User: The target is glycerol dehydratase from Clostridium, possibly just one domain: MINHYLDKPAIVIYKNKDIKNVVDFDELLWGIEEENIPCRVDIKDEKSAEKLAYKAAQDSKLGIGIGIGNDNRLVITHSKLNFGETLFDVDLERDVYILRNLGSNAARIVKGVPLKKYKD
The starting nanobody is: QVQLQESGGGLEQAGDSLRLSCAASGLTLSLSLMGWFRQAPGKEREFVAYIEPISPSTYYTNSVKGRFTISRDNAKNTVYLQMNSLKPEDTAVYYCARLVLTDLDRGLFTYQYWGQGTQVTVSS

Predicted starting complex, target first:
Amino acid sequence: MINHYLDKPAIVIYKNKDIKNVVDFDELLWGIEEENIPCRVDIKDEKSAEKLAYKAAQDSKLGIGIGIGNDNRLVITHSKLNFGETLFDVDLERDVYILRNLGSNAARIVKGVPLKKYKD
Amino acid sequence: QVQLQESGGGLEQAGDSLRLSCAASGLTLSLSLMGWFRQAPGKEREFVAYIEPISPSTYYTNSVKGRFTISRDNAKNTVYLQMNSLKPEDTAVYYCARLVLTDLDRGLFTYQYWGQGTQVTVSS
Repeated sequence: MINHYLDKPAIVIYKNKDIKNVVDFDELLWGIEEENIPCRVDIKDEKSAEKLAYKAAQDSKLGIGIGIGNDNRLVITHSKLNFGETLFDVDLERDVYILRNLGSNAARIVKGVPLKKYKD
Repeated sequence: QVQLQESGGGLEQAGDSLRLSCAASGLTLSLSLMGWFRQAPGKEREFVAYIEPISPSTYYTNSVKGRFTISRDNAKNTVYLQMNSLKPEDTAVYYCARLVLTDLDRGLFTYQYWGQGTQVTVSS
């Protein structure tokens, strides 16, 4: 691939091809976008969220990868972390409020600012 | 292979200061959520402090706020706990850990790696 637009800085999200429609997937994206960090999403054959996140981080010029696996996990990691080291690892059966916060925090890692907690 | 090794514990008198160290190997400290925990005899392990990856943000349990300071030195791949104004209630085995966040609202962590612990004993 020679197209330099695919090399632009972005958080990379790899989603398994067989996972059902993730309810509130748009909330994850909105969390990233509200922090003013670009992201892109691709579909992959890999089932493991951790493997997807690891590869996504390696492909991200911003160094942040998000994996959404057929193992019902969402994993966020950094390109400089070893496989098996992760930042966030959550079960996709959780409610919508987690996904938006996770997107914001992925972006906040890029920005080097404090992580966002849910309000009281 | 990740290893966390605590050191610097000892026998102190109330009001003294002590600095604990946690030497990390096999992990990327600057990108790790690191914490200190302690376990007194007959009690469950309790949260003491953590430091966020990248950001200098730190958090403390109320009983140590203002007396303890968590910090890290990425060049030495080491996390520190500076403990000032020690009290007998601070007597415990202190553990360093690498954490993965699961629920920010409730402060729940998955403990990915633990150290072996270092004993701190404070006499009155």
Where does it sit?

Expert: All structures and changes in binding here are computed, not measured. Numbering runs sequentially along each chain.

In CDR1, L31 rests against the target's H78, K80 and L81. In CDR2, P53 and I54 meet target L87, I109 and G112, while E52 hydrogen-bonds to the backbone of target L115. CDR3 lies along the target's L87–D89 strand, with R98 forming a salt bridge to target E85.

User: How does P53L look for binding?

Expert: Poor; predicted binding deteriorates sharply. The proline packs against target L87, but with leucine no reliable pose emerges. Proline's compact ring may both fit here and hold CDR2 in shape.

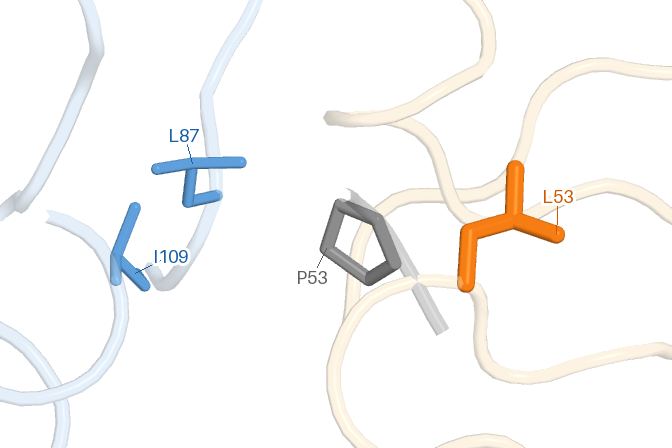
P53L beside target L87 and I109, with the old side chain gray, the new one orange and target residues blue. Throughout, dashed lines are the polar contacts of just the one model drawn; some don't hold up in repeat predictions, and the text doesn't count them.

User: Can a variant with G26E, L31M, S32Y and Y50D out-bind the baseline?

Expert: No, it is predicted to fall far short, with no dependable pose. The mutations alter L31's packing site and remove Y50, which hydrogen-bonds to target K117. They also put larger side chains where G26 and S32 graze target N82 and E85. Any could be responsible.

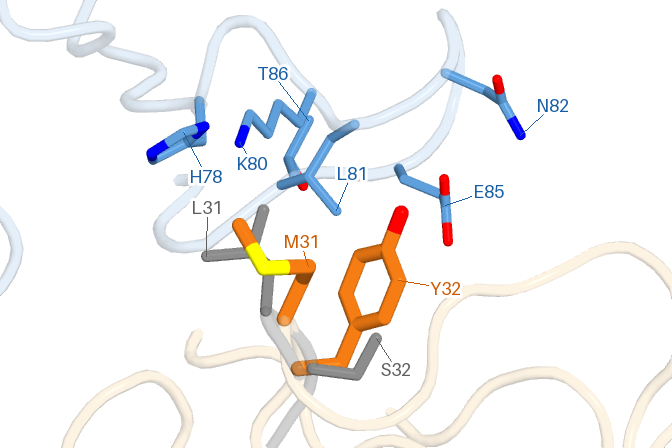
L31M and S32Y, overlaid on the earlier pose, near target H78, K80, L81 and E85.

User: I'm thinking about L101F. Worth it?

Expert: Probably, yes. A gain in binding is predicted, making this the baseline. Like leucine, phenylalanine packs on target F88 and pairs its backbone with L87, but it adds a backbone hydrogen bond to D89. Binder L104 also reaches target K117. The aromatic ring may seat CDR3 better along the strand.

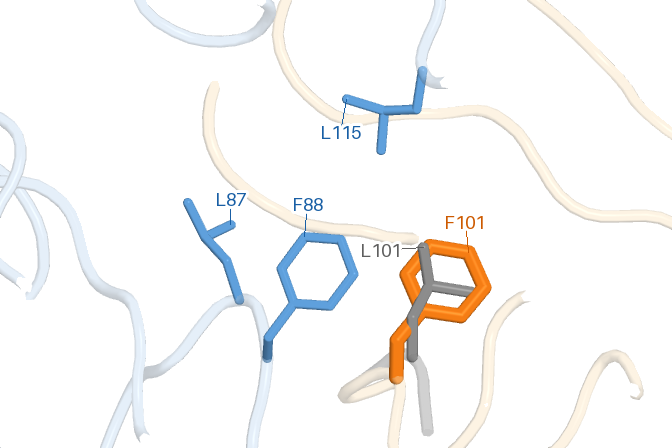
L101F with target L87, F88 and L115.

User: Does D103G impair binding?

Expert: No, it improves predicted binding and is carried forward. The aspartate has no stable contact, and glycine only brushes target V90, but neighboring L104 now packs on target N101 and Y118. Glycine's flexibility plausibly lets the loop settle.

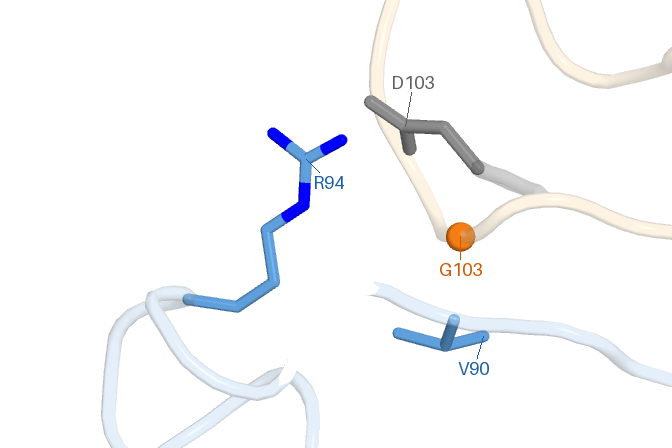
D103G near target V90 and R94.

User: Does L104N weaken binding?

Expert: No, predicted binding looks unaffected, so the baseline stays. Leucine touches target I98, N101 and Y118, while asparagine keeps only Y118. The extra packing apparently adds little.

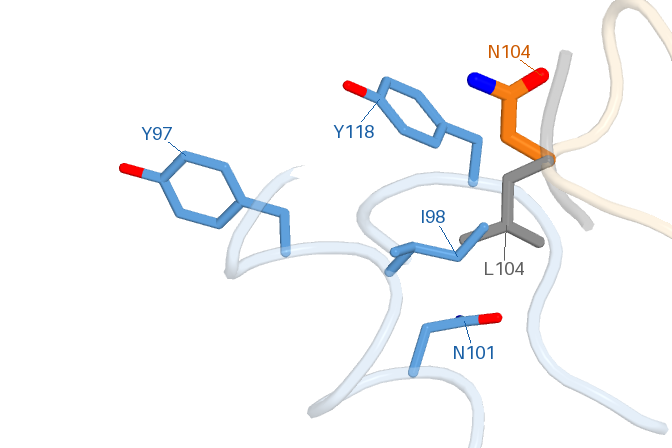
L104N among target I98, N101 and Y118.

User: How do I54V, T102A and R106T look together?

Expert: Promising: predicted binding improves, and all three join the baseline. Position 54 moves from target I109 to G112, while binder P53 picks up I109 and S55 meets target V113. Position 102 still skims target D89, V90 and R94, and 106 has no lasting contact either way. Smaller valine may let CDR2 nestle in, though no mutation is tested alone.

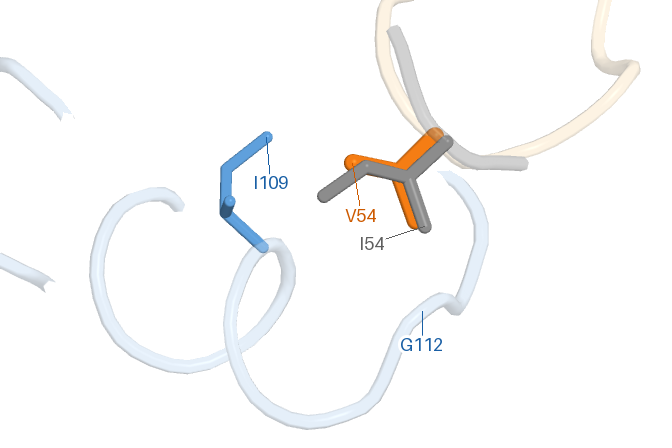
I54V beside target I109 and G112.

User: Can P53I out-bind the baseline?

Expert: No, the prediction is far weaker. Proline now packs on both target L87 and I109, and isoleucine yields no trustworthy pose. As with leucine, hydrophobicity alone seems no substitute for proline's shape.

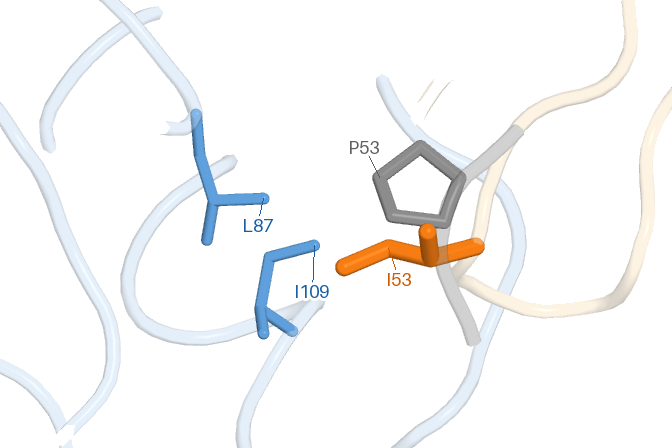
P53I, overlaid on the earlier pose, with target L87 and I109.

User: Is L31F worth making?

Expert: Probably not; binding is predicted to fall steeply. Phenylalanine keeps leucine's contacts with target H78, K80 and L81, yet binder P53 loses target I109 and L104 loses target K117. The bulkier ring may tilt the nanobody, though the contacts hardly explain so large a drop.

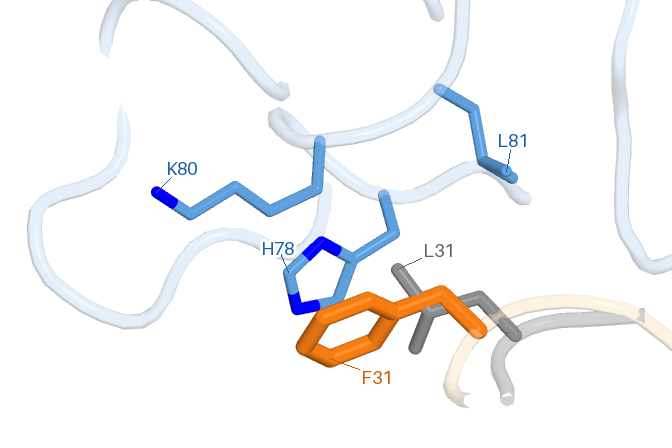
L31F against target H78, K80 and L81.

User: Do L99N, F101G, D105Y and L108E together impair binding?

Expert: Yes, predicted binding is severely impaired. Baseline F101 packs on target F88 and L115 and bonds to the backbone of L87 and D89; glycine barely reaches the strand. Position 105 gives up its packing on target Y118, and neither N99 nor E108 holds a contact. CDR2 loses packing too, although binder T28 gains hydrogen bonds to target E85. Losing the ring is a likely cause, but it isn't isolated.

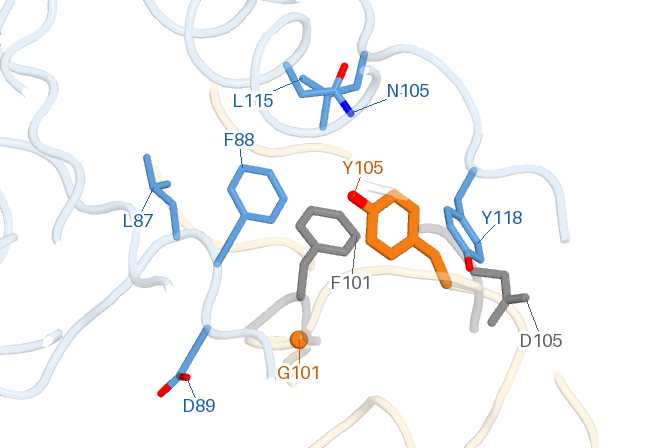
F101G and D105Y with target L87, F88, D89, L115 and Y118.

User: Does combining T28D, S55Y, F101V and D105L weaken binding?

Expert: Yes, in the prediction it does. V101 retains the backbone bonds and target F88 but swaps L115 for Y118. Y55 spreads over target G112, V113 and P114, while binder S57 loses P114. D28 drops threonine's light contacts, and L105 only grazes target Y118. The blame can't be apportioned.

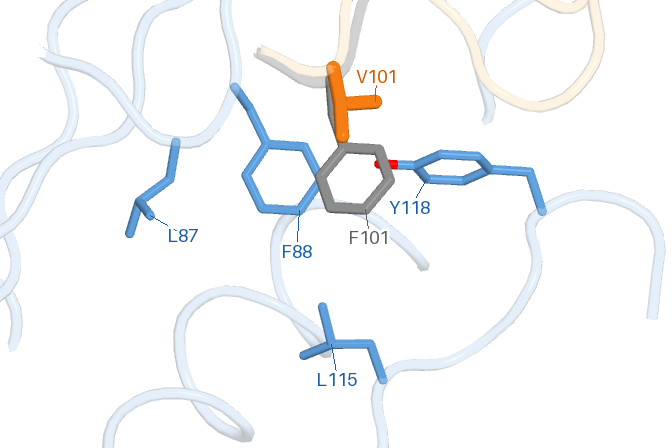
F101V with target L87, F88, L115 and Y118.

User: How does V54P look?

Expert: Poor; computed binding deteriorates. Position 54 trades target G112 for I109, while binder P53 loses target L87 and I109, and S57 loses P114. Consecutive prolines probably bend CDR2 away from its fit.

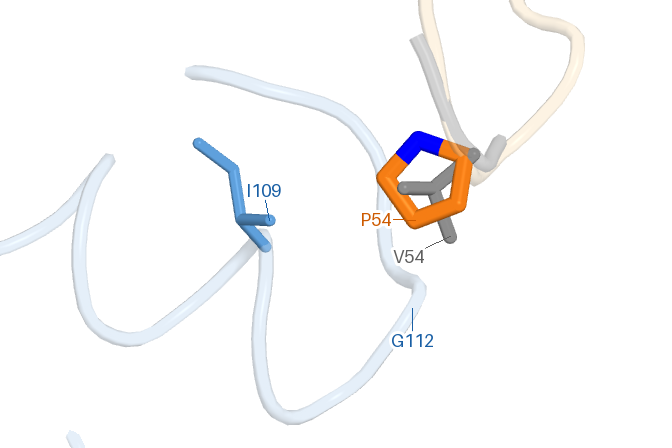
V54P beside target I109 and G112.

User: Can a variant with F101G, A102G, G103D and D105Y beat the baseline?

Expert: No, it is predicted to fall short. G101 loses phenylalanine's packing and backbone bonds. G102 and D103 move from around target V90 to Y118, and position 105 shifts from Y118 to K119. The loop appears to slip off the strand, perhaps lacking its aromatic anchor.

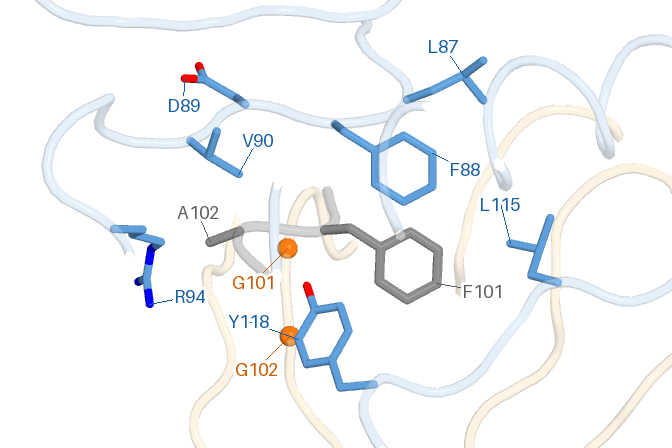
F101G and A102G near target L87, F88, D89, V90 and Y118.

User: What about going back with F101L? Worth it?

Expert: Probably not; a large loss of binding is predicted. Leucine preserves the backbone bonds and packing on target F88 but misses L115. Binder V100 also loses target T86, and L104 loses N101 and Y118. This single mutation suggests the ring matters beyond backbone pairing.

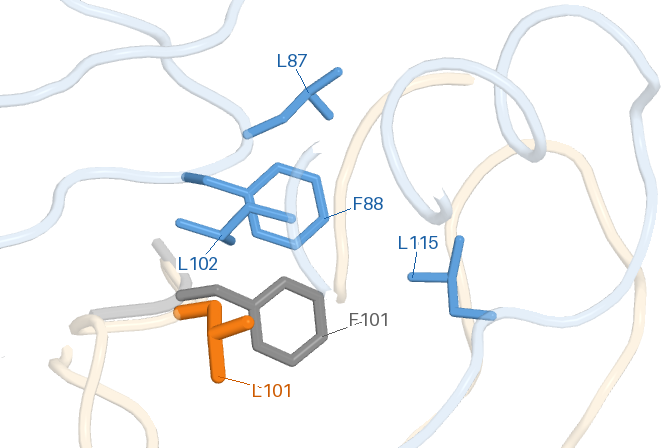
F101L with target L87, F88 and L115.

User: Does L104N impair binding on the present baseline?

Expert: No; predicted binding is left intact, and the baseline stands. Leucine packs on target N101, K117 and Y118, with a backbone bond to Y118. Asparagine meets I98 instead, and binder R98 forms a salt bridge with target E85. Again, leucine seems dispensable here.

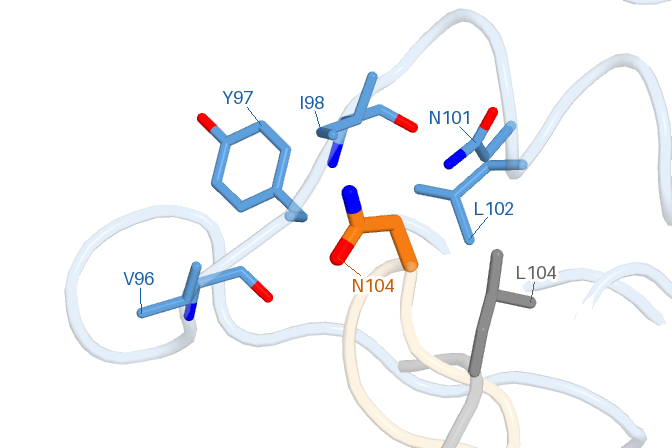
L104N, with the old binder overlaid on the new pose, near target I98 and N101.

User: Does T110D weaken binding?

Expert: No, modelled binding looks unaffected, and it isn't adopted. Threonine has no regular contact. Aspartate puts a like charge near target D89, while binder T106 gains target K117. Any repulsion may be mild or offset.

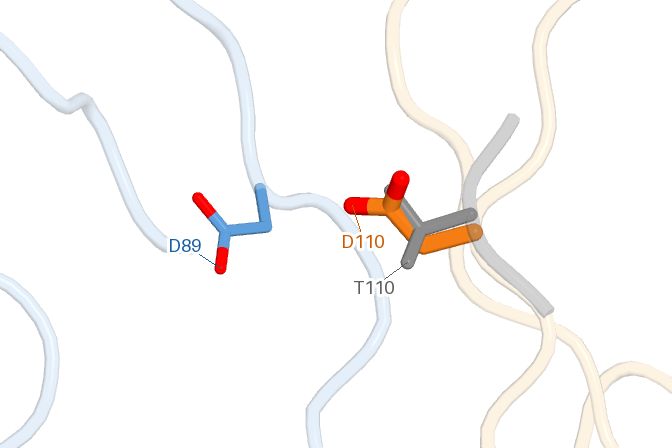
T110D near target D89.

User: How do L104N, D105F, L108E and Q112K look together?

Expert: Promising: predicted binding improves, giving a new baseline with a shifted pose. Position 105 leaves target Y118 to pack on L115, a hydrophobic partner suited to phenylalanine. N104 only brushes target Y118 and D120, E108 has no stable contact, and K112 loses glutamine's hydrogen bond to target G84. Binder T28 gains packing on target L81 and hydrogen bonds to E85, while binder P53, R98 and V100 lose some packing. F105 is a plausible contributor, but the gain belongs to the set.

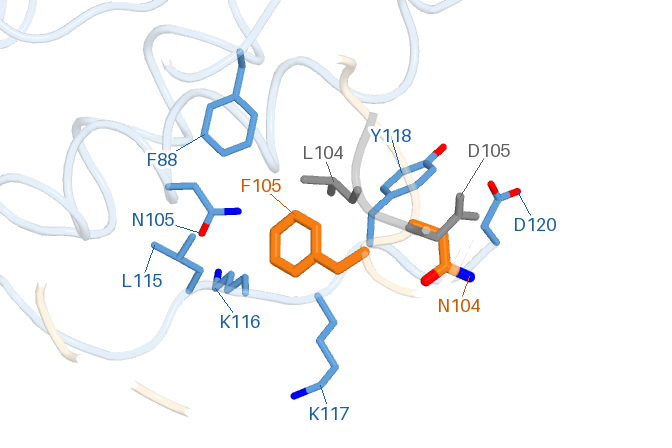
L104N and D105F with target F88, L115, Y118 and D120.

User: Which design is best overall?

Expert: That last one, predicted to bind far better than the start, with a confidently modelled interface: QVQLQESGGGLEQAGDSLRLSCAASGLTLSLSLMGWFRQAPGKEREFVAYIEPVSPSTYYTNSVKGRFTISRDNAKNTVYLQMNSLKPEDTAVYYCARLVFAGNFTGEFTYKYWGQGTQVTVSS

It carries I54V, L101F, T102A, D103G, L104N, D105F, R106T, L108E and Q112K.

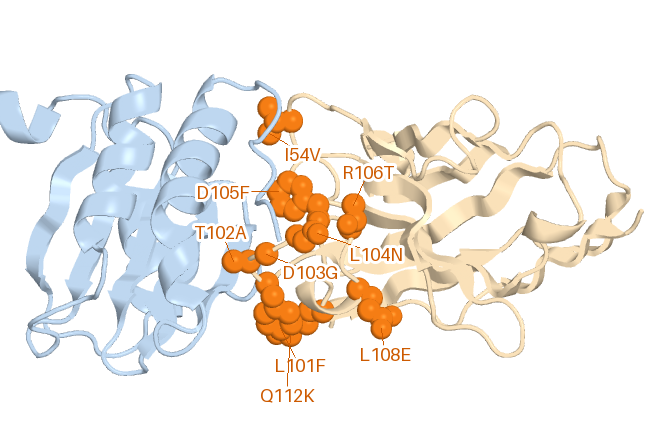
The final complex, target pale blue and binder pale orange, with side chains that differ from the start as orange spheres.

User: So what does this target want from a binder?

Expert: The predictions favor a CDR3 that pairs its backbone with the target's L87–D89 strand and brings hydrophobic side chains to F88 and L115. Phenylalanine beats leucine at binder 101 in the earlier pose. After the shift, V100 and A102 bond to target D89, L99 covers F88 and F105 covers L115. Glycine is preferred to aspartate at 103, while 104 accepts leucine or asparagine.

In CDR1, they favor leucine at 31 against target H78, K80 and L81, and the best design uses T28's hydroxyl-bearing side chain beside target E85. In CDR2, they favor proline at 53, with compact V54, S55 and S57 along target G112–P114 and E52 bonding to the L115 backbone.

They argue against leucine or isoleucine at 53, proline at 54 and phenylalanine at 31. Every variant that shrinks F101 is also predicted to bind worse.